Side-chain substitutions in a minibinder against an HTH marR-type domain-containing protein

The site on this HTH marR-type domain-containing protein poses a problem of mixed chemistry: nonpolar side chains lie among lysines, arginines and hydroxyl groups, so a partner must cover oily surface while accommodating charge. All structures and outcomes here are model predictions, and none has been measured.

Target: MSGSESGWTDGLSPSAKLVVKVLEYRGSLTQKEIIEQSRLSGRTVRNALEQLQRAGTVEKGICIEDARQNRYKLTPPVADRIAGGD

Starting binder, 94 residues: SDDDDDIDDLEEVLDTLISRLKELRYTISRVGNVPPSLKNEVKELLEMAKNIKKRLGSSSDLKEVMKQLDWLIDEFFELIFEFEEFLEEKKKKE

This is the structural model for those sequences.
Amino acid sequence: MSGSESGWTDGLSPSAKLVVKVLEYRGSLTQKEIIEQSRLSGRTVRNALEQLQRAGTVEKGICIEDARQNRYKLTPPVADRIAGGD
Amino acid sequence: SDDDDDIDDLEEVLDTLISRLKELRYTISRVGNVPPSLKNEVKELLEMAKNIKKRLGSSSDLKEVMKQLDWLIDEFFELIFEFEEFLEEKKKKE
């Protein structure tokens, strides 16, 4: 409704919102890079990424430099949309 | 315990923003010649972050605190972008 699609009430925790903003401004990042850019703890970032993946807000891909790592980026067209089905 | 996890998440984000705003204030004092509007915005956002944290500690409405924090996060990244533009402009004058 207000703010369209209602920020926090649509299921994003404050830490998840921070991770979204980091990805919006920095693009595709590994988990380690997200931790560095957000300055959140590793546990908090992992939980935020799981939340965002379940919501379809973030995509996980393979890190070319190190296949044991994943790269994360905002899902195109969904990045401009607050999850509304809730 | 779930409530504690939500509050811990909120506090961690607030502490992170306060820390980063204090670092930005320090950086601004060292760089020099920073536009007054940018200095004022850093001061305003830092004051807002501290007020949000104070409200969280006083058992305020958690929904209102989360809405204020949501807004603060957006403003913080716009401020960072604005400061980075200032540094790029300063670099061009060399």

The binder meets the target with helices 1 and 3. Each variant is built on the running best, initially the starting design. Substituted residues are the binder's, and the partners they contact are the target's.

1. V13I and I73M alter Val13, which rests on target Pro14 and Ser15, and Ile73, which lies against Lys17, Leu18 and Lys21. When they are applied, predicted contact with the target weakens sharply. Ile13 adds Leu18 and Met73 keeps the same partners, but binder Asp74 loses its salt bridge to target Lys17. The new shapes may fit poorly, though the contacts hardly explain so large a loss.

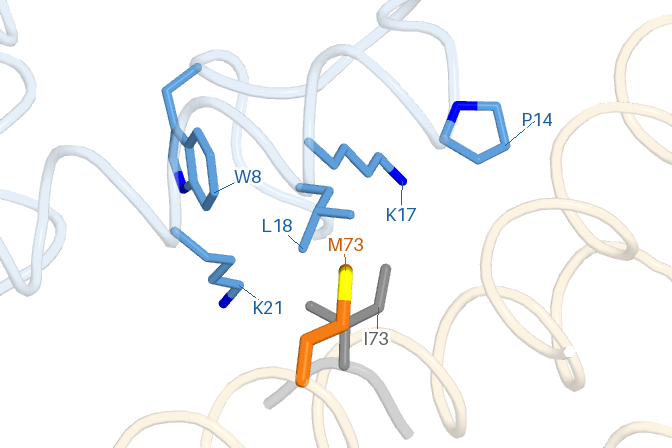
I73M beside target Lys17, Leu18 and Lys21, with the old side chain gray, the new one orange and target residues blue. These views use one predicted model apiece and draw its polar contacts as dashes; the text counts only contacts that most of the models share.

2. L69Q and F77L replace Leu69, on target Pro14, and Phe77, which spans Leu18, Lys21, Val22 and Tyr25. Following these substitutions, the binder is predicted to bind far more weakly. No reliable pose emerges, so new contacts cannot be assigned. Reduced nonpolar coverage is a plausible cause.

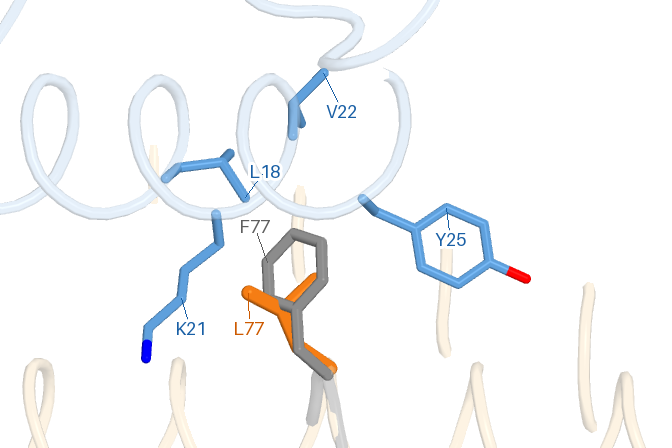
F77L with target Leu18, Lys21, Val22 and Tyr25.

3. E12Q accompanies K67R. Glu12 packs against target Leu40 and Thr44 and hydrogen-bonds to Thr44 and the Ser41 backbone, while Lys67 grazes Trp8. Provided both are present, the binder's hold is expected to loosen. Gln12 keeps these contacts, Arg67 has no lasting partner, and binder Thr16 and Ser19 gain hydrogen bonds to target Arg39. The contacts leave the loss unexplained, although removing negative charge near a basic surface may matter.

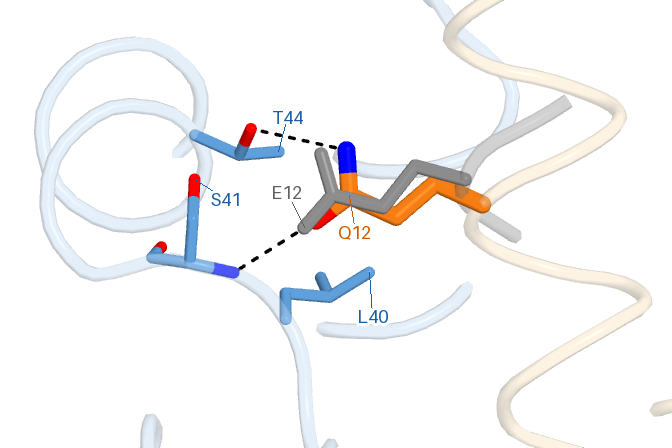
E12Q with target Leu40, Ser41 and Thr44.

4. T16A and I80M change Thr16, against target Arg39, and Ile80, which has no stable partner. With this pair, computed binding gets better, and the variant becomes the running best. Ala16 still touches Arg39, Met80 reaches Tyr25, and binder Glu84 now packs against and hydrogen-bonds to that tyrosine. Fuller coverage of the ring may help, but neither substitution is tested alone.

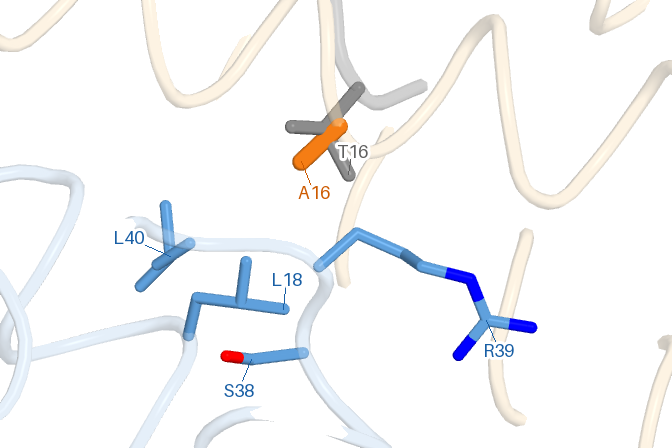
T16A with target Leu18, Ser38, Arg39 and Leu40.

5. D9Q and E12F replace Asp9, hydrogen-bonded to the side chain and backbone of target Ser15, and Glu12, bonded to Ser41 and Thr44. Relative to the running best, they make a much poorer predicted binder. Gln9 touches Pro14 and bonds to Ser15 but misses its backbone, while Phe12 only brushes Leu40 and Thr44. Lost hydrogen bonds probably outweigh a new one between binder Ser19 and target Arg39.

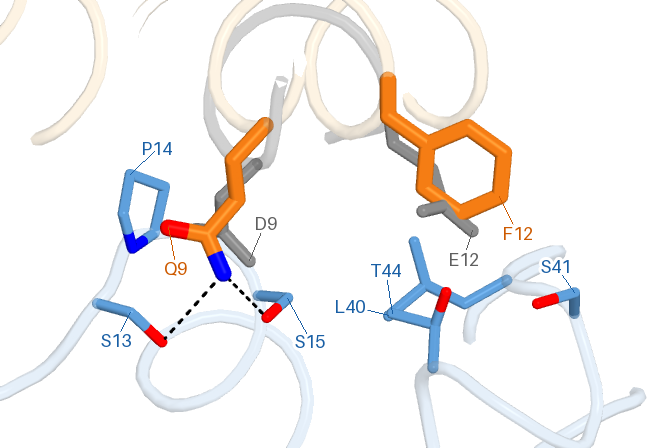
D9Q and E12F with target Pro14, Ser15, Leu40, Ser41 and Thr44.

6. D9F, K63I and F77Q alter Asp9 at target Ser15, the noncontacting Lys63, and Phe77 on the patch from Leu18 to Tyr25. With these in place, modelled binding is far weaker than for the running best. Phe9 merely grazes Thr44, Ile63 stays unengaged, and Gln77 retains only Lys21. Both a polar anchor and nonpolar packing are lost, and either could be responsible.

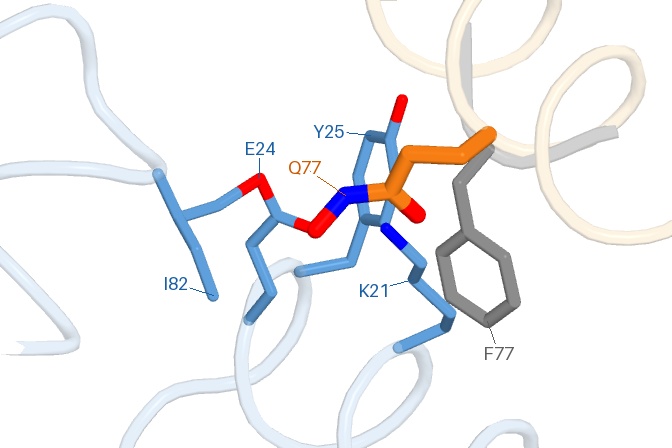
F77Q near target Lys21, Glu24 and Tyr25, with the old binder laid onto the new pose.

7. L10A, R20I and D70S change Leu10, on target Pro14; Arg20, bonded to the Gln37 backbone and close to Arg39; and Asp70, salt-bridged to Lys17. When they are applied, modelled contact with the target strengthens, giving a new running best. Ala10 scarcely reaches Pro14, Ile20 packs against Arg39, Ser70 hydrogen-bonds to Lys17 through side chain and backbone, and binder Ser19 bonds to target Arg39. Relief of repulsion between the arginines is a plausible, unisolated contribution.

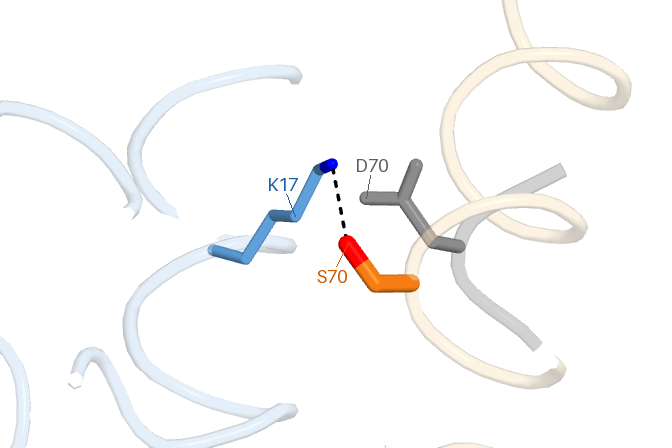
D70S with target Lys17.

8. D9Y, A16H and I20S replace Asp9, at target Ser15, and Ala16 and Ile20, both against Arg39. Following them, the binder is expected to bind much more weakly. Tyr9 leaves Ser15 for Arg43, Thr44 and Asn47. His16 contacts Leu18, Ser38 and Arg39, Ser20 hardly meets Arg39, and binder Glu12 loses target Leu40. The added packing apparently cannot replace the lost interactions.

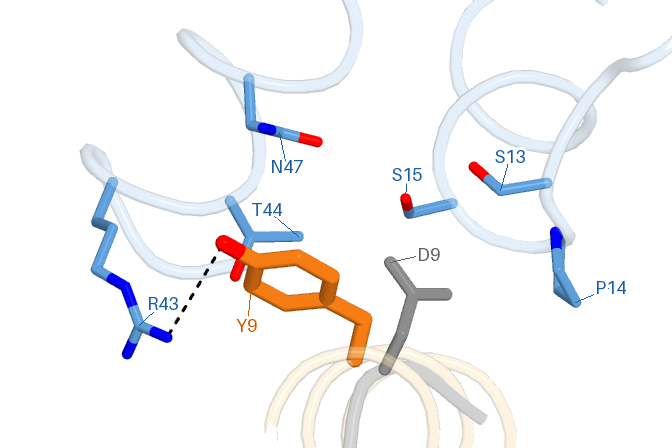
D9Y with target Ser15, Arg43, Thr44 and Asn47.

9. E23S and E84A remove Glu23, salt-bridged to target Arg39, and Glu84, bonded to Tyr25. Provided both are present, the predicted hold stays about the same, and the running best stands. Ser23 and the binder's Ser19 backbone hydrogen-bond to Arg39, Ala84 skims Tyr25, and binder Ile73 loses target Leu18 and Lys21. Neither glutamate seems essential, perhaps because exposed polar contacts compete with water.

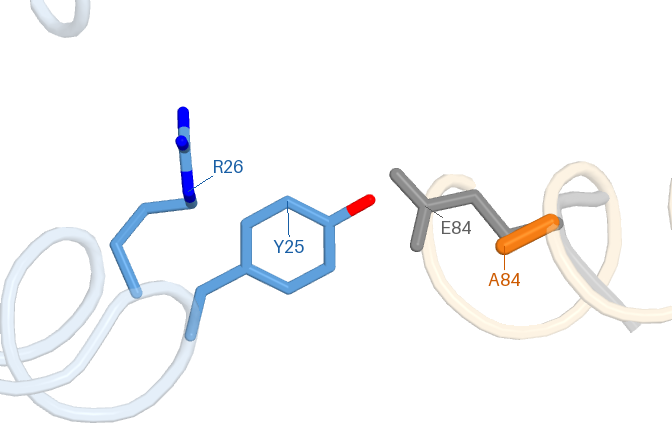
E84A with target Tyr25 and Arg26.

10. D9G, F77S and E84H alter Asp9 at target Ser15, Phe77 on the nonpolar patch, and Glu84 at Tyr25. Here, predicted binding gets worse. Gly9 makes no lasting contact and Ser77 keeps only Lys21, while His84 preserves the Tyr25 interactions. Binder Phe76 gains target Leu18, and binder Ile73 loses Lys21. Truncation at positions 9 and 77 is the likelier cause.

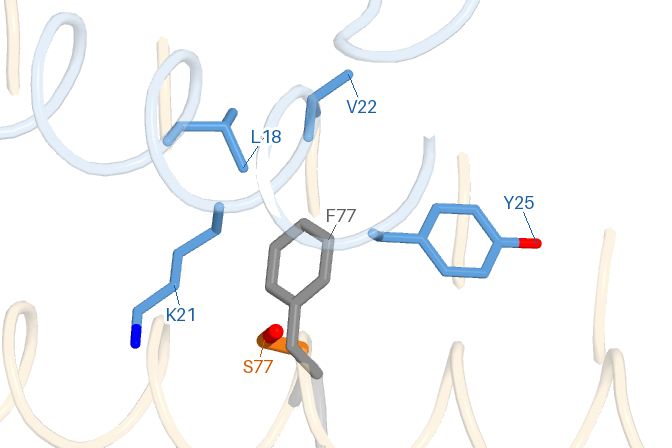
F77S with target Leu18, Lys21, Val22 and Tyr25.

11. D15N and W71R change binder Asp15 and Trp71, neither steadily touching the target. Relative to the running best, they make a roughly equivalent predicted binder and are not carried forward. Both replacements remain out of contact, which probably explains the tolerance, although binder Ile73 loses target Leu18.

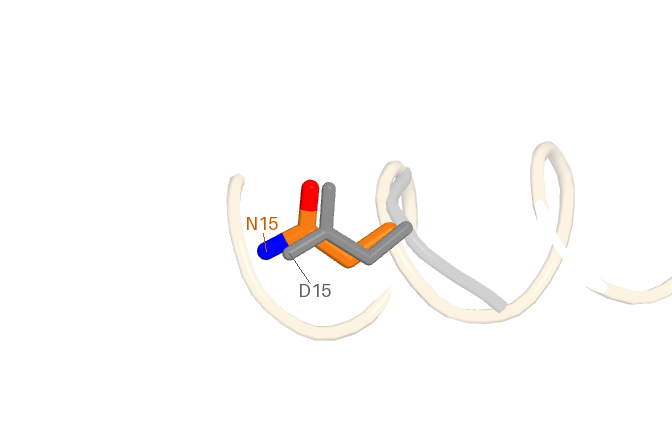
D15N, with no target residue close enough to draw.

12. I20V, F77Q and E84Q replace Ile20 on target Arg39, Phe77 on the nonpolar patch, and Glu84 on Tyr25. With these in place, computed binding is weaker than for the running best. Val20 still packs against Arg39, and Gln84 keeps only the hydrogen bond to Tyr25. Gln77 touches just Lys21, which binder Ile73 loses. With Asp9 intact, suspicion falls mainly on the missing aromatic ring.

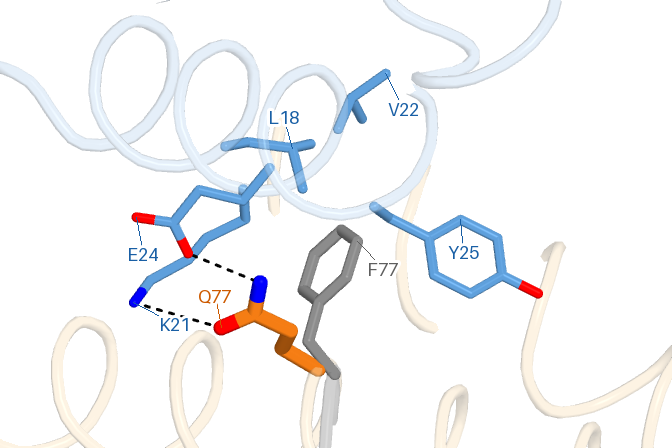
F77Q with target Leu18, Lys21, Val22 and Tyr25.

13. V13L, I20F and L69V alter Val13, now against target Pro14, Ser15 and Leu18; Ile20, on Arg39; and Leu69, on Pro14. When they are applied, contact with the target is predicted to weaken. Leu13 adds Leu40 and Phe20 adds Gln37 and Ser38, but Val69 nearly loses Pro14, and binder Asp9 separates from target Ser15. Extra bulk may displace helix 1.

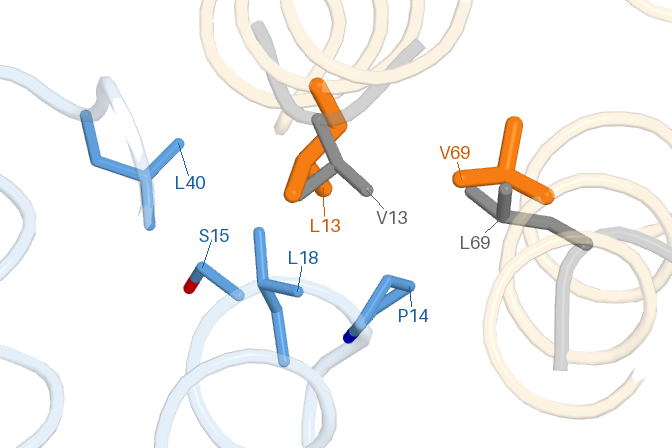
V13L and L69V with target Pro14, Ser15, Leu18 and Leu40.

14. D61P and M66Q change Asp61, a noncontacting loop residue, and Met66, on target Pro14. Following them, the binder is modelled to bind about as strongly as before, and the running best is retained. Pro61 makes no stable contact and Gln66 only skims Pro14, suggesting that the methionine's packing contributes little.

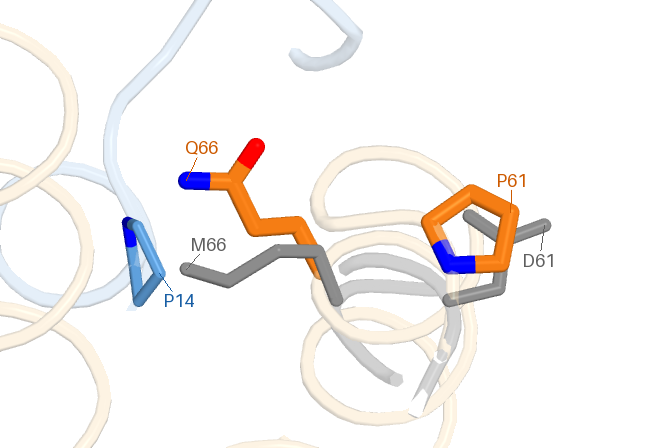
M66Q and D61P, with target Pro14.

15. L14N and L38M replace binder Leu14 in helix 1 and Leu38 in helix 2, neither in steady target contact. Provided both are present, the predicted hold loosens greatly. The replacements also lack partners, but the pose shifts: binder Asp8 and Glu11 form salt bridges with target Arg43, binder Glu12 bonds to target Asn47, and Asp9 leaves target Ser15. The leucines may support the binder's own helical packing.

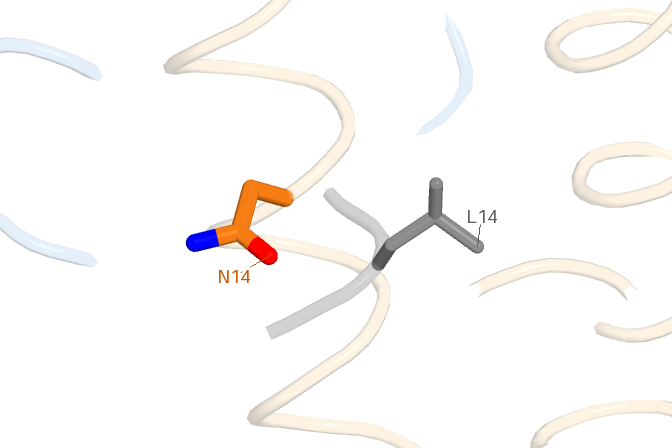
L14N, with the old binder laid onto the new pose and no target residue close enough to draw.

16. A10F and L17E alter Ala10 and Leu17, which lightly touch target Pro14 and Leu18, respectively. With this pair, modelled binding gets worse. Phe10 packs against Pro14, Glu17 still grazes Leu18, and binder Ser70 loses its backbone bond to target Lys17. A charge in nonpolar surroundings, or crowding by the ring, could be responsible.

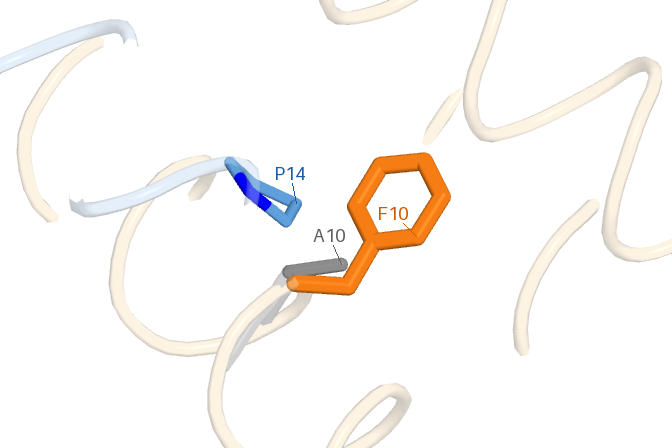
A10F with target Pro14.

17. E23S and K54R change Glu23, salt-bridged to target Arg39, and the noncontacting Lys54. Relative to the running best, the predicted binder is about equivalent, and the pair is not kept. Ser23 and the binder's Ser19 backbone bond to Arg39, apparently compensating for the salt bridge. Arg54 stays unengaged, while binder Met66 and Ile73 lose target Pro14 and Leu18, respectively.

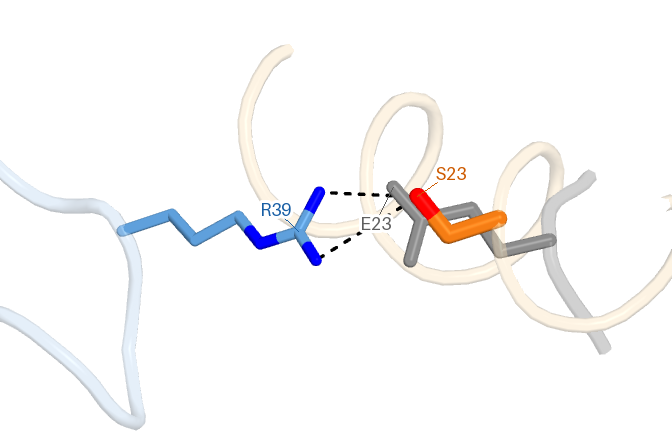
E23S with target Arg39.

The overall best is variant 7, carrying L10A, T16A, R20I, D70S and I80M. It is predicted to bind better than the starting design, with a confidently modelled interface.

Final binder: SDDDDDIDDAEEVLDALISILKELRYTISRVGNVPPSLKNEVKELLEMAKNIKKRLGSSSDLKEVMKQLSWLIDEFFELMFEFEEFLEEKKKKE

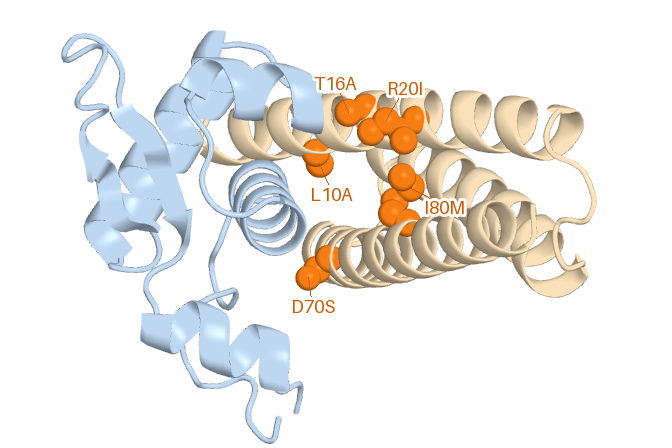
The final complex, with the target pale blue, the binder pale orange and side chains that differ from the start as orange spheres.

The predictions favor polar anchors on helix 1 and nonpolar packing on helix 3, although substitutions always come in groups, leaving individual roles inferred. Binder Asp9 suits target Ser15, Glu12 suits Ser41 and Thr44, and aromatic Phe77 covers Leu18, Lys21, Val22 and Tyr25; every variant replacing any of them fares worse. Compact Val13 and Leu69 fit against target Pro14, and Ile73 against the Lys17 to Lys21 stretch. Beside target Arg39, the favored residues are small at binder position 16 and aliphatic at 20. Binder Ser70 and Asp74 offer polar partners to the target's lysines, and Met80 extends coverage of its Tyr25.

Binder positions 23, 66 and 84 appear more tolerant. The predictions argue against positive charge beside target Arg39, added bulk at binder position 13, and polar replacements for binder Leu14 or Leu17, even where these offer additional contacts elsewhere.